Client: How does a binder hold on to a site crowded with arginines, where a few aromatic rings lie among the charges? My target is the phage integrase N-terminal SAM-like domain protein from Mycobacteriales.

The target sequence: MMTVRVQRVDEGYRLGGDWEGLDSANAFLTHLAGRGFSAATVRAYAFDVANLARFLTERDVTLSEVQAPLVFDWIDWQGVRRTGRPQPGSAAASTVNRRVAAVRALFEYLAMTGRRGNNPVPSPRRGQGCAARSAAC

My starting minibinder, 74 residues long: GLEEVFALADRLGIPDAFFDSVDNHLLRHGDLRAALDLAAAELSPEERAAFLAHRPEFERVFRRFYYGTDEEEQ

The predicted pose of the binder on its target:
Amino acid sequence: MMTVRVQRVDEGYRLGGDWEGLDSANAFLTHLAGRGFSAATVRAYAFDVANLARFLTERDVTLSEVQAPLVFDWIDWQGVRRTGRPQPGSAAASTVNRRVAAVRALFEYLAMTGRRGNNPVPSPRRGQGCAARSAAC
Amino acid sequence: GLEEVFALADRLGIPDAFFDSVDNHLLRHGDLRAALDLAAAELSPEERAAFLAHRPEFERVFRRFYYGTDEEEQ
Repeated sequence: MMTVRVQRVDEGYRLGGDWEGLDSANAFLTHLAGRGFSAATVRAYAFDVANLARFLTERDVTLSEVQAPLVFDWIDWQGVRRTGRPQPGSAAASTVNRRVAAVRALFEYLAMTGRRGNNPVPSPRRGQGCAARSAAC
Repeated sequence: GLEEVFALADRLGIPDAFFDSVDNHLLRHGDLRAALDLAAAELSPEERAAFLAHRPEFERVFRRFYYGTDEEEQ
């Protein structure tokens, strides 16, 4: 039984279980619902954050301790678990990119509300050049 | 994608806990078919019957979500 799970509530979706980041994640999910994000979007983001929570728990890293190298490790963790993948590359990358977007939004919220100092998730910036090898611009 | 998974599960009364279980089993075993079967074993009898009646569709929508395609071995 996993320690983090998604729960449907009157106000949308939240995470339940036993994880140190629950309060921060649930504040984020409540924020999305309050801004009028669709129930489907909030639900999807809840599952993506739960996935991150399982990864962080496995590595014994708190939400506030996440840095960019760990985010890349999390991305790689998603990729290597994809057995039976019929087409290498782009399809898997697009699925991972959707999860990265959810997690980026979480960390932006945490930075905006003062729960941490910065957003550790890389931004795909074209004008910055090819700063990230995996993004390739 | 994920909206397809949600729509199918909601229509059949499959709880959100099923998706959590699929995700967890997939991470541990790396085989989507096995993850679906293990997660389905955790459902109530009514929920499991509904899942089994639509298992091919569940496999396709989850495959699209995780891998961006509904092909398994192609």

Consultant: It has to accommodate both kinds of surface. The structures and binding changes I describe are predictions, not measurements. Replaced residues are always the binder's, and the partners they touch are the target's.

Client: The first design combines Asp16 to Gly, Tyr66 to Phe and Tyr67 to Phe. In helix 2, Asp16 forms a salt bridge with Arg43 and lies against Phe47. In helix 4, Tyr67 rests on Arg82, while Tyr66 grazes Arg82, Thr95 and Arg99. Is this variant going to bind worse?

Consultant: Yes, it is predicted to be worse, with no reliable bound arrangement. Glycine removes a charge pair and may loosen the helix, but its effect cannot be separated from the others.

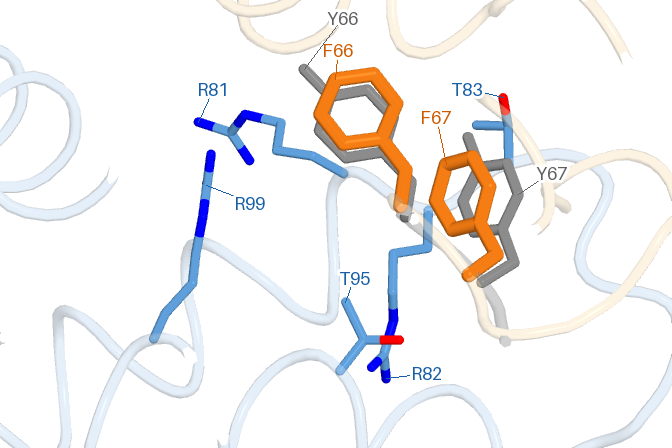
Tyr66 to Phe and Tyr67 to Phe are overlaid on the earlier pose, with old side chains gray, new ones orange and target residues, including Arg82, Thr95 and Arg99, blue. In every panel, a dashed line is a polar contact in that particular model; some don't hold up in repeat predictions, and the text doesn't count them.

Client: Leu27 in helix 2 leans on Trp77. Does the Leu27 to Lys variant bind less well than the starting design?

Consultant: Yes, less well in the prediction, and its placement is uncertain. A positive charge may be unwelcome near the target's arginines.

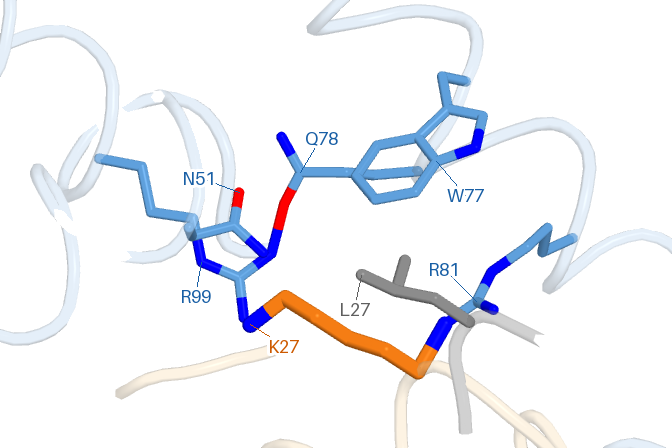
Leu27 to Lys is shown with target Asn51, Trp77, Arg81 and Arg99.

Client: Phe6 in helix 1 sits against Arg43, Ala44 and Phe47. Does Phe6 to Ile render the binder less effective?

Consultant: Yes, less effective as modelled, without a dependable pose. Isoleucine is also hydrophobic, so the ring's size and shape probably matter.

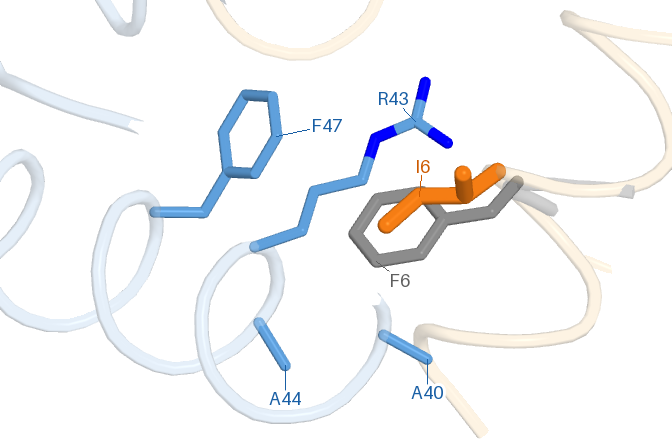
Phe6 to Ile is overlaid on the earlier pose beside target Arg43, Ala44 and Phe47.

Client: Before I order Asp16 to Ile, at that contact with Arg43 and Phe47, does it hurt binding?

Consultant: Yes, predicted binding suffers, and no clear complex emerges. The likely cost is the salt bridge, which isoleucine cannot make.

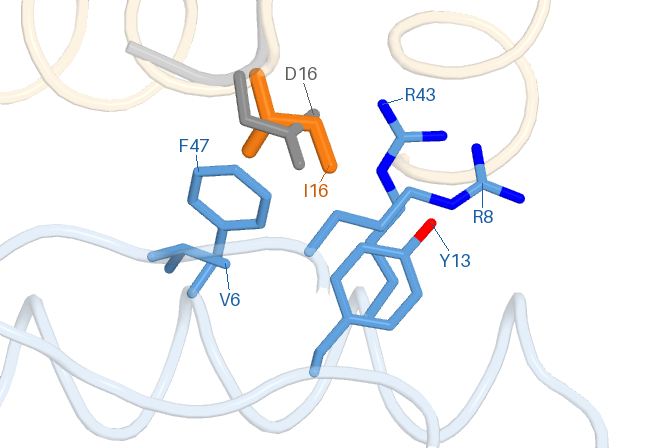
Asp16 to Ile is laid onto the earlier pose near target Val6, Arg43 and Phe47.

Client: Take Asp16 to Tyr, Asp20 to Met and Gln74 to Val. A turn along from Asp16, Asp20 touches Met2, Arg5 and Phe47, pairs with Arg54 and hydrogen-bonds to the Val6 backbone. Terminal Gln74 has no regular partner. Is this going to bind worse?

Consultant: Yes, worse by prediction, with no trustworthy placement. Removing two acids facing a basic surface is a plausible cause.

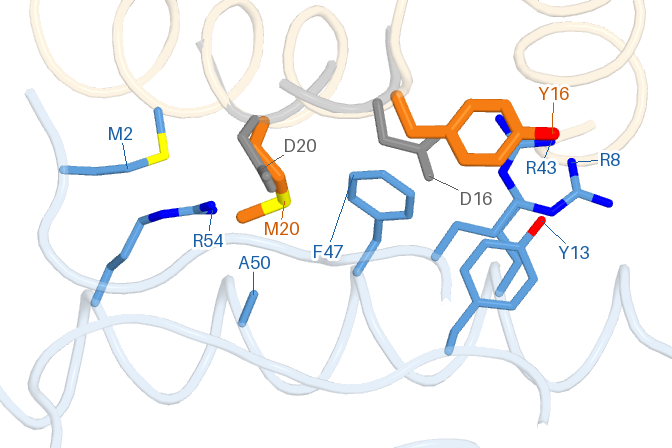
Asp16 to Tyr and Asp20 to Met are overlaid on the earlier pose near target Arg43, Phe47 and Arg54.

Client: Leu26 in helix 2 makes no lasting contact. Does Leu26 to Met bind less well than the start?

Consultant: No, it is predicted to bind better and becomes the current lead. Met26 only brushes Arg81 and Arg82. Binder Gly30 gains a backbone-to-backbone hydrogen bond with Arg81, while binder Asp23 loses its salt bridge to Arg54. Flexible methionine may let the nearby loop settle against the target.

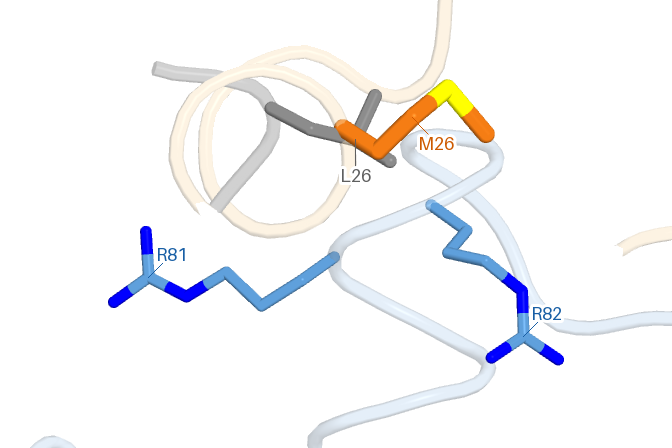
Leu26 to Met is shown with target Arg81 and Arg82.

Client: Now add Ala17 to Pro, Phe19 to Met and Leu27 to Ser, all in helix 2. Ala17 has no steady partner, Phe19 meets Phe47, and Leu27 touches Trp77 and Gln78. Do these render the binder less effective?

Consultant: No, far more effective in the prediction, so all three join Met26 in the current lead. Pro17 rests on Arg5, Met19 skims Arg43 and Phe47, and Ser27 hydrogen-bonds to Asn51 while still touching Trp77. Target Phe47 trades binder Asp16 and Asp20 for Leu2 and Asp23. Binder Asp16 gains Val6, and Asp20 loses its pairing with Arg54. Proline may steady the beginning of the helix, but this design cannot apportion credit.

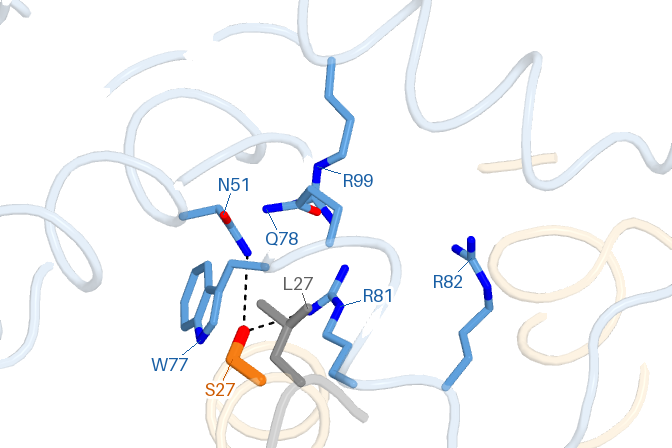
Leu27 to Ser is shown with target Asn51, Trp77 and Gln78.

Client: Consider Arg28 to Lys, Phe65 to Ala and Glu73 to Arg. Arg28 in helix 2 pairs with Glu58, Phe65 in helix 4 contacts Phe47 and Thr95, and Glu73 in the tail grazes Gly84. Before I order these, do they hurt binding?

Consultant: Yes, computed binding suffers greatly. Lys28 hardly reaches Glu58, Ala65 keeps only the backbone hydrogen bond to Thr95, and Arg73 has no stable contact. Target Phe47 returns from binder Leu2 and Asp23 to Asp16 and Asp20. The lost ring and salt bridge could both contribute.

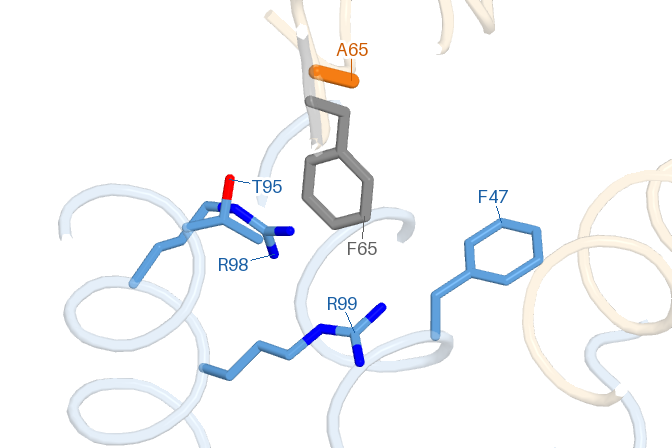
Phe65 to Ala is shown with target Phe47, Thr95, Arg98 and Arg99.

Client: What about Asp20 to Glu, Ser27 to Leu and Tyr66 to His? Asp20 contacts Arg5 and Val6, Ser27 meets Asn51 and Trp77, and Tyr66 brushes Ala92 and Arg99. Is this going to bind worse?

Consultant: Yes, far worse as modelled. Glu20 keeps those partners and adds Phe47. Leu27 loses Asn51 but touches Arg54 and Trp77, with a backbone hydrogen bond to Arg81, and His66 grazes Arg82. Binder Leu2 gains Arg98, while Asp16 loses Val6. These contacts do not explain so large a drop.

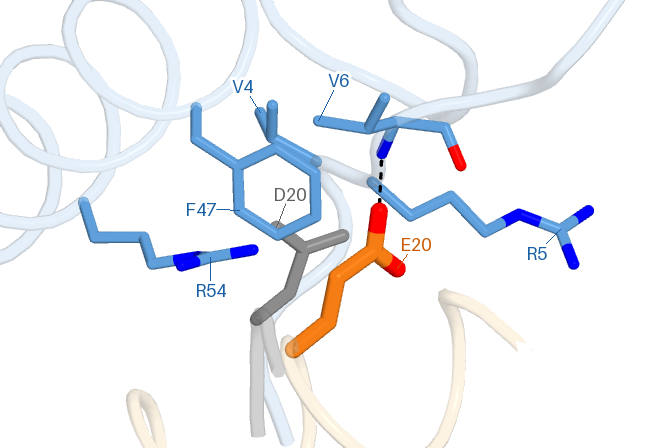
Asp20 to Glu is shown with target Arg5, Val6 and Phe47.

Client: Asp10 in helix 1 forms a salt bridge with Arg43. Does Asp10 to Trp bind less well than the current lead?

Consultant: Yes, it is expected to bind much less well, and has no convincing pose. Lost charge, added bulk or both may be responsible.

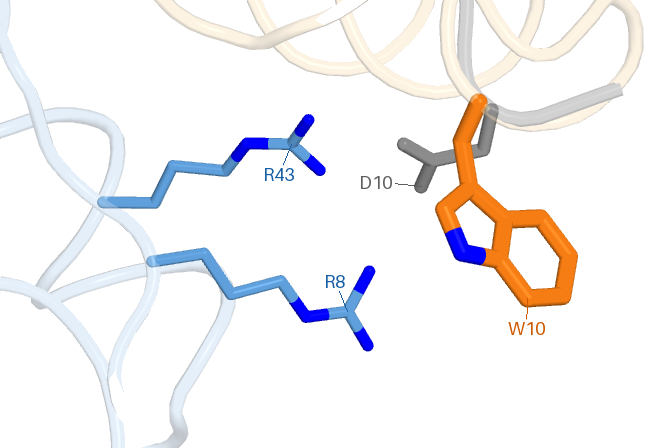
Asp10 to Trp is overlaid on the earlier pose beside target Arg8 and Arg43.

Client: Suppose we combine Met19 to Phe, Ser27 to Leu and Phe65 to Ala. Met19 skims Arg43 and Phe47, Ser27 meets Asn51 and Trp77, and Phe65 lies on Phe47 and Thr95. Is the binder rendered less effective?

Consultant: Yes, far less effective by prediction, and it shifts on the target. Phe19 contacts Ala44, Phe47 and Arg98, Leu27 moves to Thr95, and Ala65 just reaches Ser94. Binder Leu2, Asp16 and Asp20 lose their packing against Phe47, Val6 and Arg5 respectively. Both designs with Ala65 fare badly, which suggests an anchoring role for that ring without isolating it.

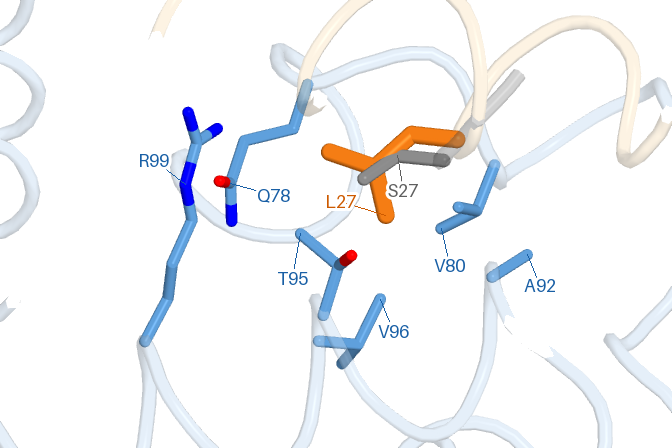
Ser27 to Leu is shown near target Thr95, Val96 and Arg99, with the old binder laid onto the new pose.

Client: Asp16 touches Val6 and pairs with Arg43, Ser27 bonds to Asn51, and Arg28 pairs with Glu58. Before Asp16 to Thr, Ser27 to Asn and Arg28 to Ala go on the order sheet, do they hurt binding?

Consultant: Yes, predicted binding falls sharply, leaving the pose unresolved. Removing two salt bridges at once is a likely reason.

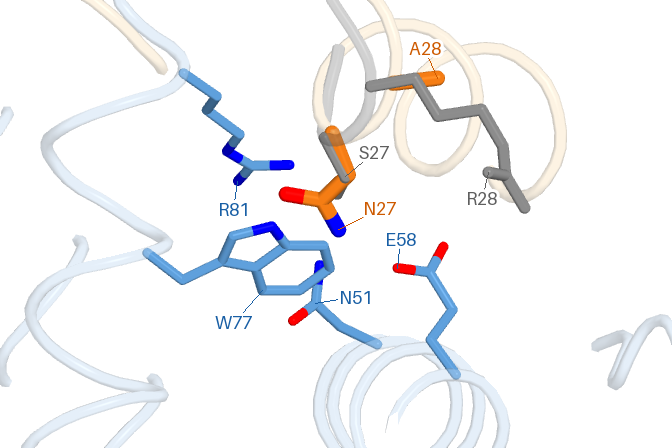
Ser27 to Asn and Arg28 to Ala are overlaid on the earlier pose near target Asn51, Glu58 and Trp77.

Client: Asp10 to Pro, Arg28 to Lys and Phe65 to Pro alter the contacts with Arg43, with Glu58, and with Phe47 and Thr95. Is that design going to bind worse?

Consultant: Yes, it is predicted to be far worse, with no credible complex. Beyond removing contacting side chains, these prolines may disrupt helices 1 and 4.

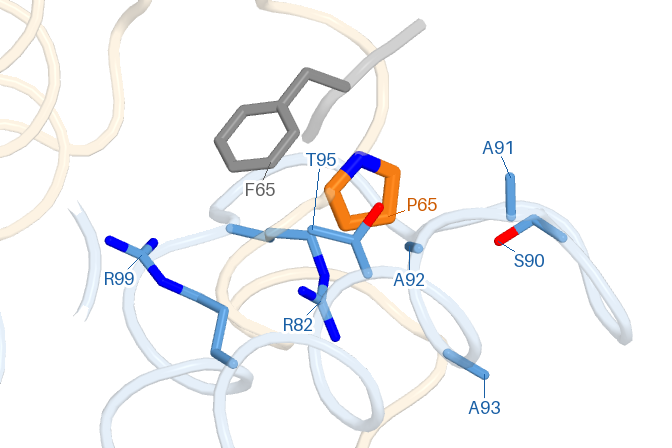
Phe65 to Pro is laid onto the earlier pose near target Ala92, Thr95 and Arg99.

Client: Take Asp10 to Gln, Ser27 to Tyr and Gly30 to Leu. Asp10 pairs with Arg43, Ser27 meets Asn51 and Trp77, and loop residue Gly30 grazes Arg81. Does this bind less well than the current lead?

Consultant: Yes, much less well as computed, and its position is uncertain. Glutamine lacks the charge, and the two larger side chains may crowd the interface.

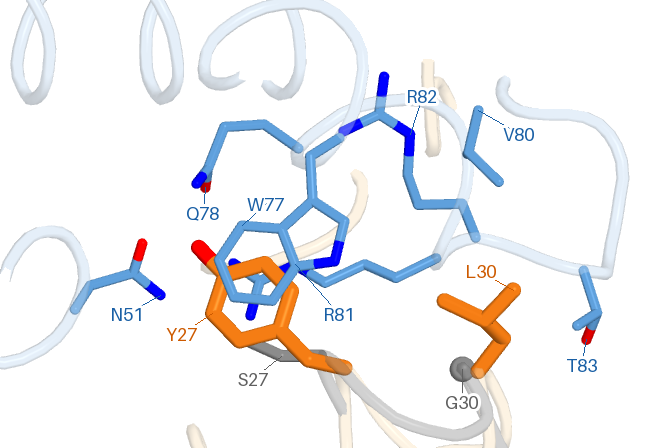
Ser27 to Tyr and Gly30 to Leu are overlaid on the earlier pose near target Asn51, Trp77 and Arg81.

Client: Does Ser27 to Leu alone, at the contact with Asn51 and Trp77, render the binder less effective?

Consultant: No, about equally effective in the prediction, and the current lead keeps serine. Leucine retains Trp77 without the hydrogen bond, so that bond seems dispensable. The earlier large gain therefore probably owes more to Pro17, Met19 or both.

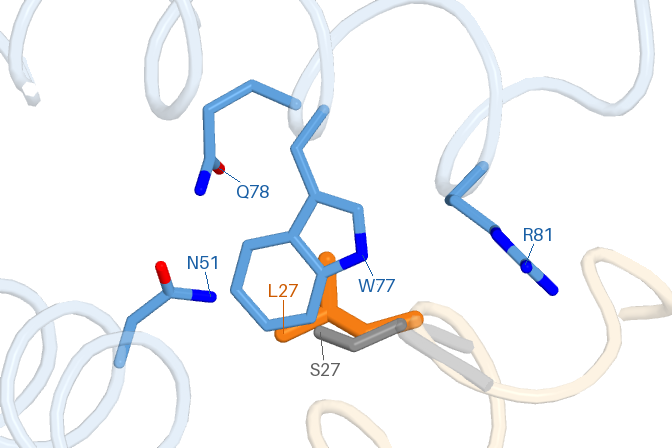
Ser27 to Leu is shown with target Asn51, Trp77, Gln78 and Arg81.

Client: Before I order Phe6 to Tyr, where the ring meets Arg43, Ala44 and Phe47, does it hurt binding?

Consultant: Yes, modelled binding suffers badly, with no reliable pose. Only a hydroxyl is added, suggesting a snug site with no room or polar partner for it.

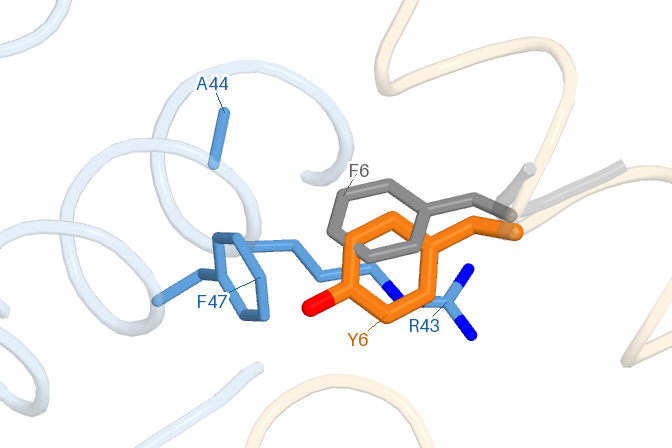
Phe6 to Tyr is overlaid on the earlier pose beside target Arg43, Ala44 and Phe47.

Client: His29 in helix 2 lightly touches Arg81. Is His29 to Gln going to bind worse?

Consultant: No, predicted binding is about equal, and the current lead stands. Gln29 brushes Arg82 instead, so this position looks peripheral.

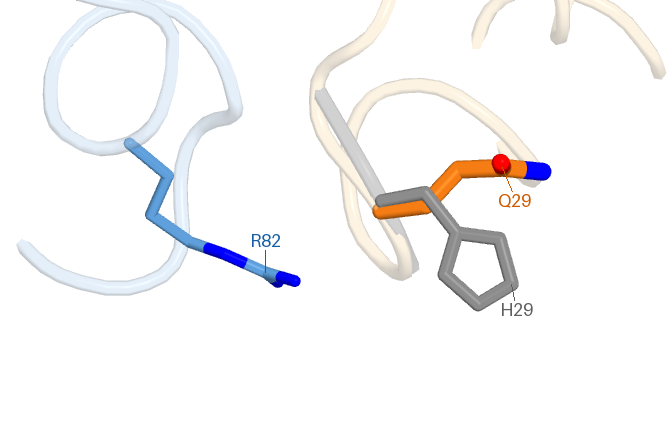
His29 to Gln is shown with target Arg82.

Client: Pro17 rests on Arg5. Does Pro17 to Glu bind less well than the current lead?

Consultant: Yes, less well by prediction, although Glu17 keeps that contact and adds a salt bridge to Arg5. The contacts do not explain it; proline's rigidity may be worth more than the charge pair.

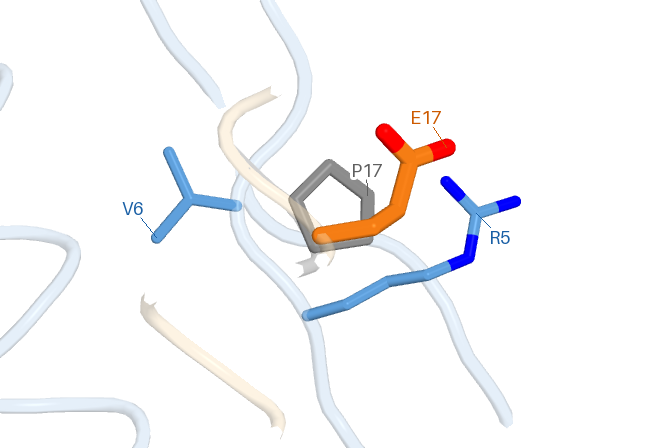
Pro17 to Glu is shown with target Arg5 and Val6.

Client: Which design comes out best overall?

Consultant: The one carrying Ala17 to Pro, Phe19 to Met, Leu26 to Met and Leu27 to Ser. It is predicted to bind far better than the start, with a confidently modelled interface.

Its sequence: GLEEVFALADRLGIPDPFMDSVDNHMSRHGDLRAALDLAAAELSPEERAAFLAHRPEFERVFRRFYYGTDEEEQ

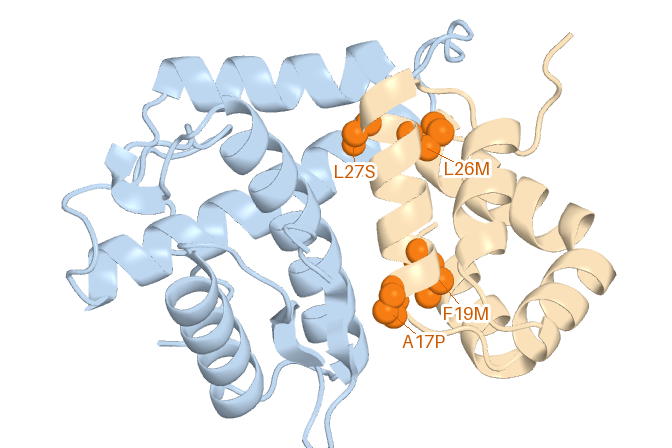
The final complex shows the target in pale blue and the binder in pale orange, with side chains changed from the start as orange spheres.

Client: So what does this target want from a binder?

Consultant: The predictions favor close hydrophobic packing around target Phe47, flanked by matched charges. On the binder, that means phenylalanine at position 6, supported by Leu2 and probably Phe65, with Asp10 and Asp16 facing target Arg43. In the final model, binder Asp20 bonds to the Val6 backbone, Asp23 pairs with both Arg54 and Arg99, and Arg28 pairs with Glu58, though none of these three is tested alone.

They also favor proline at binder position 17 and methionine at 26, while 27 accepts serine or leucine, and 29 histidine or glutamine. They argue against lysine at 27, isoleucine or tyrosine at 6, and hydrophobic replacements for the acids at 10 and 16. Even on this arginine-rich surface, an extra salt bridge does not guarantee better predicted binding.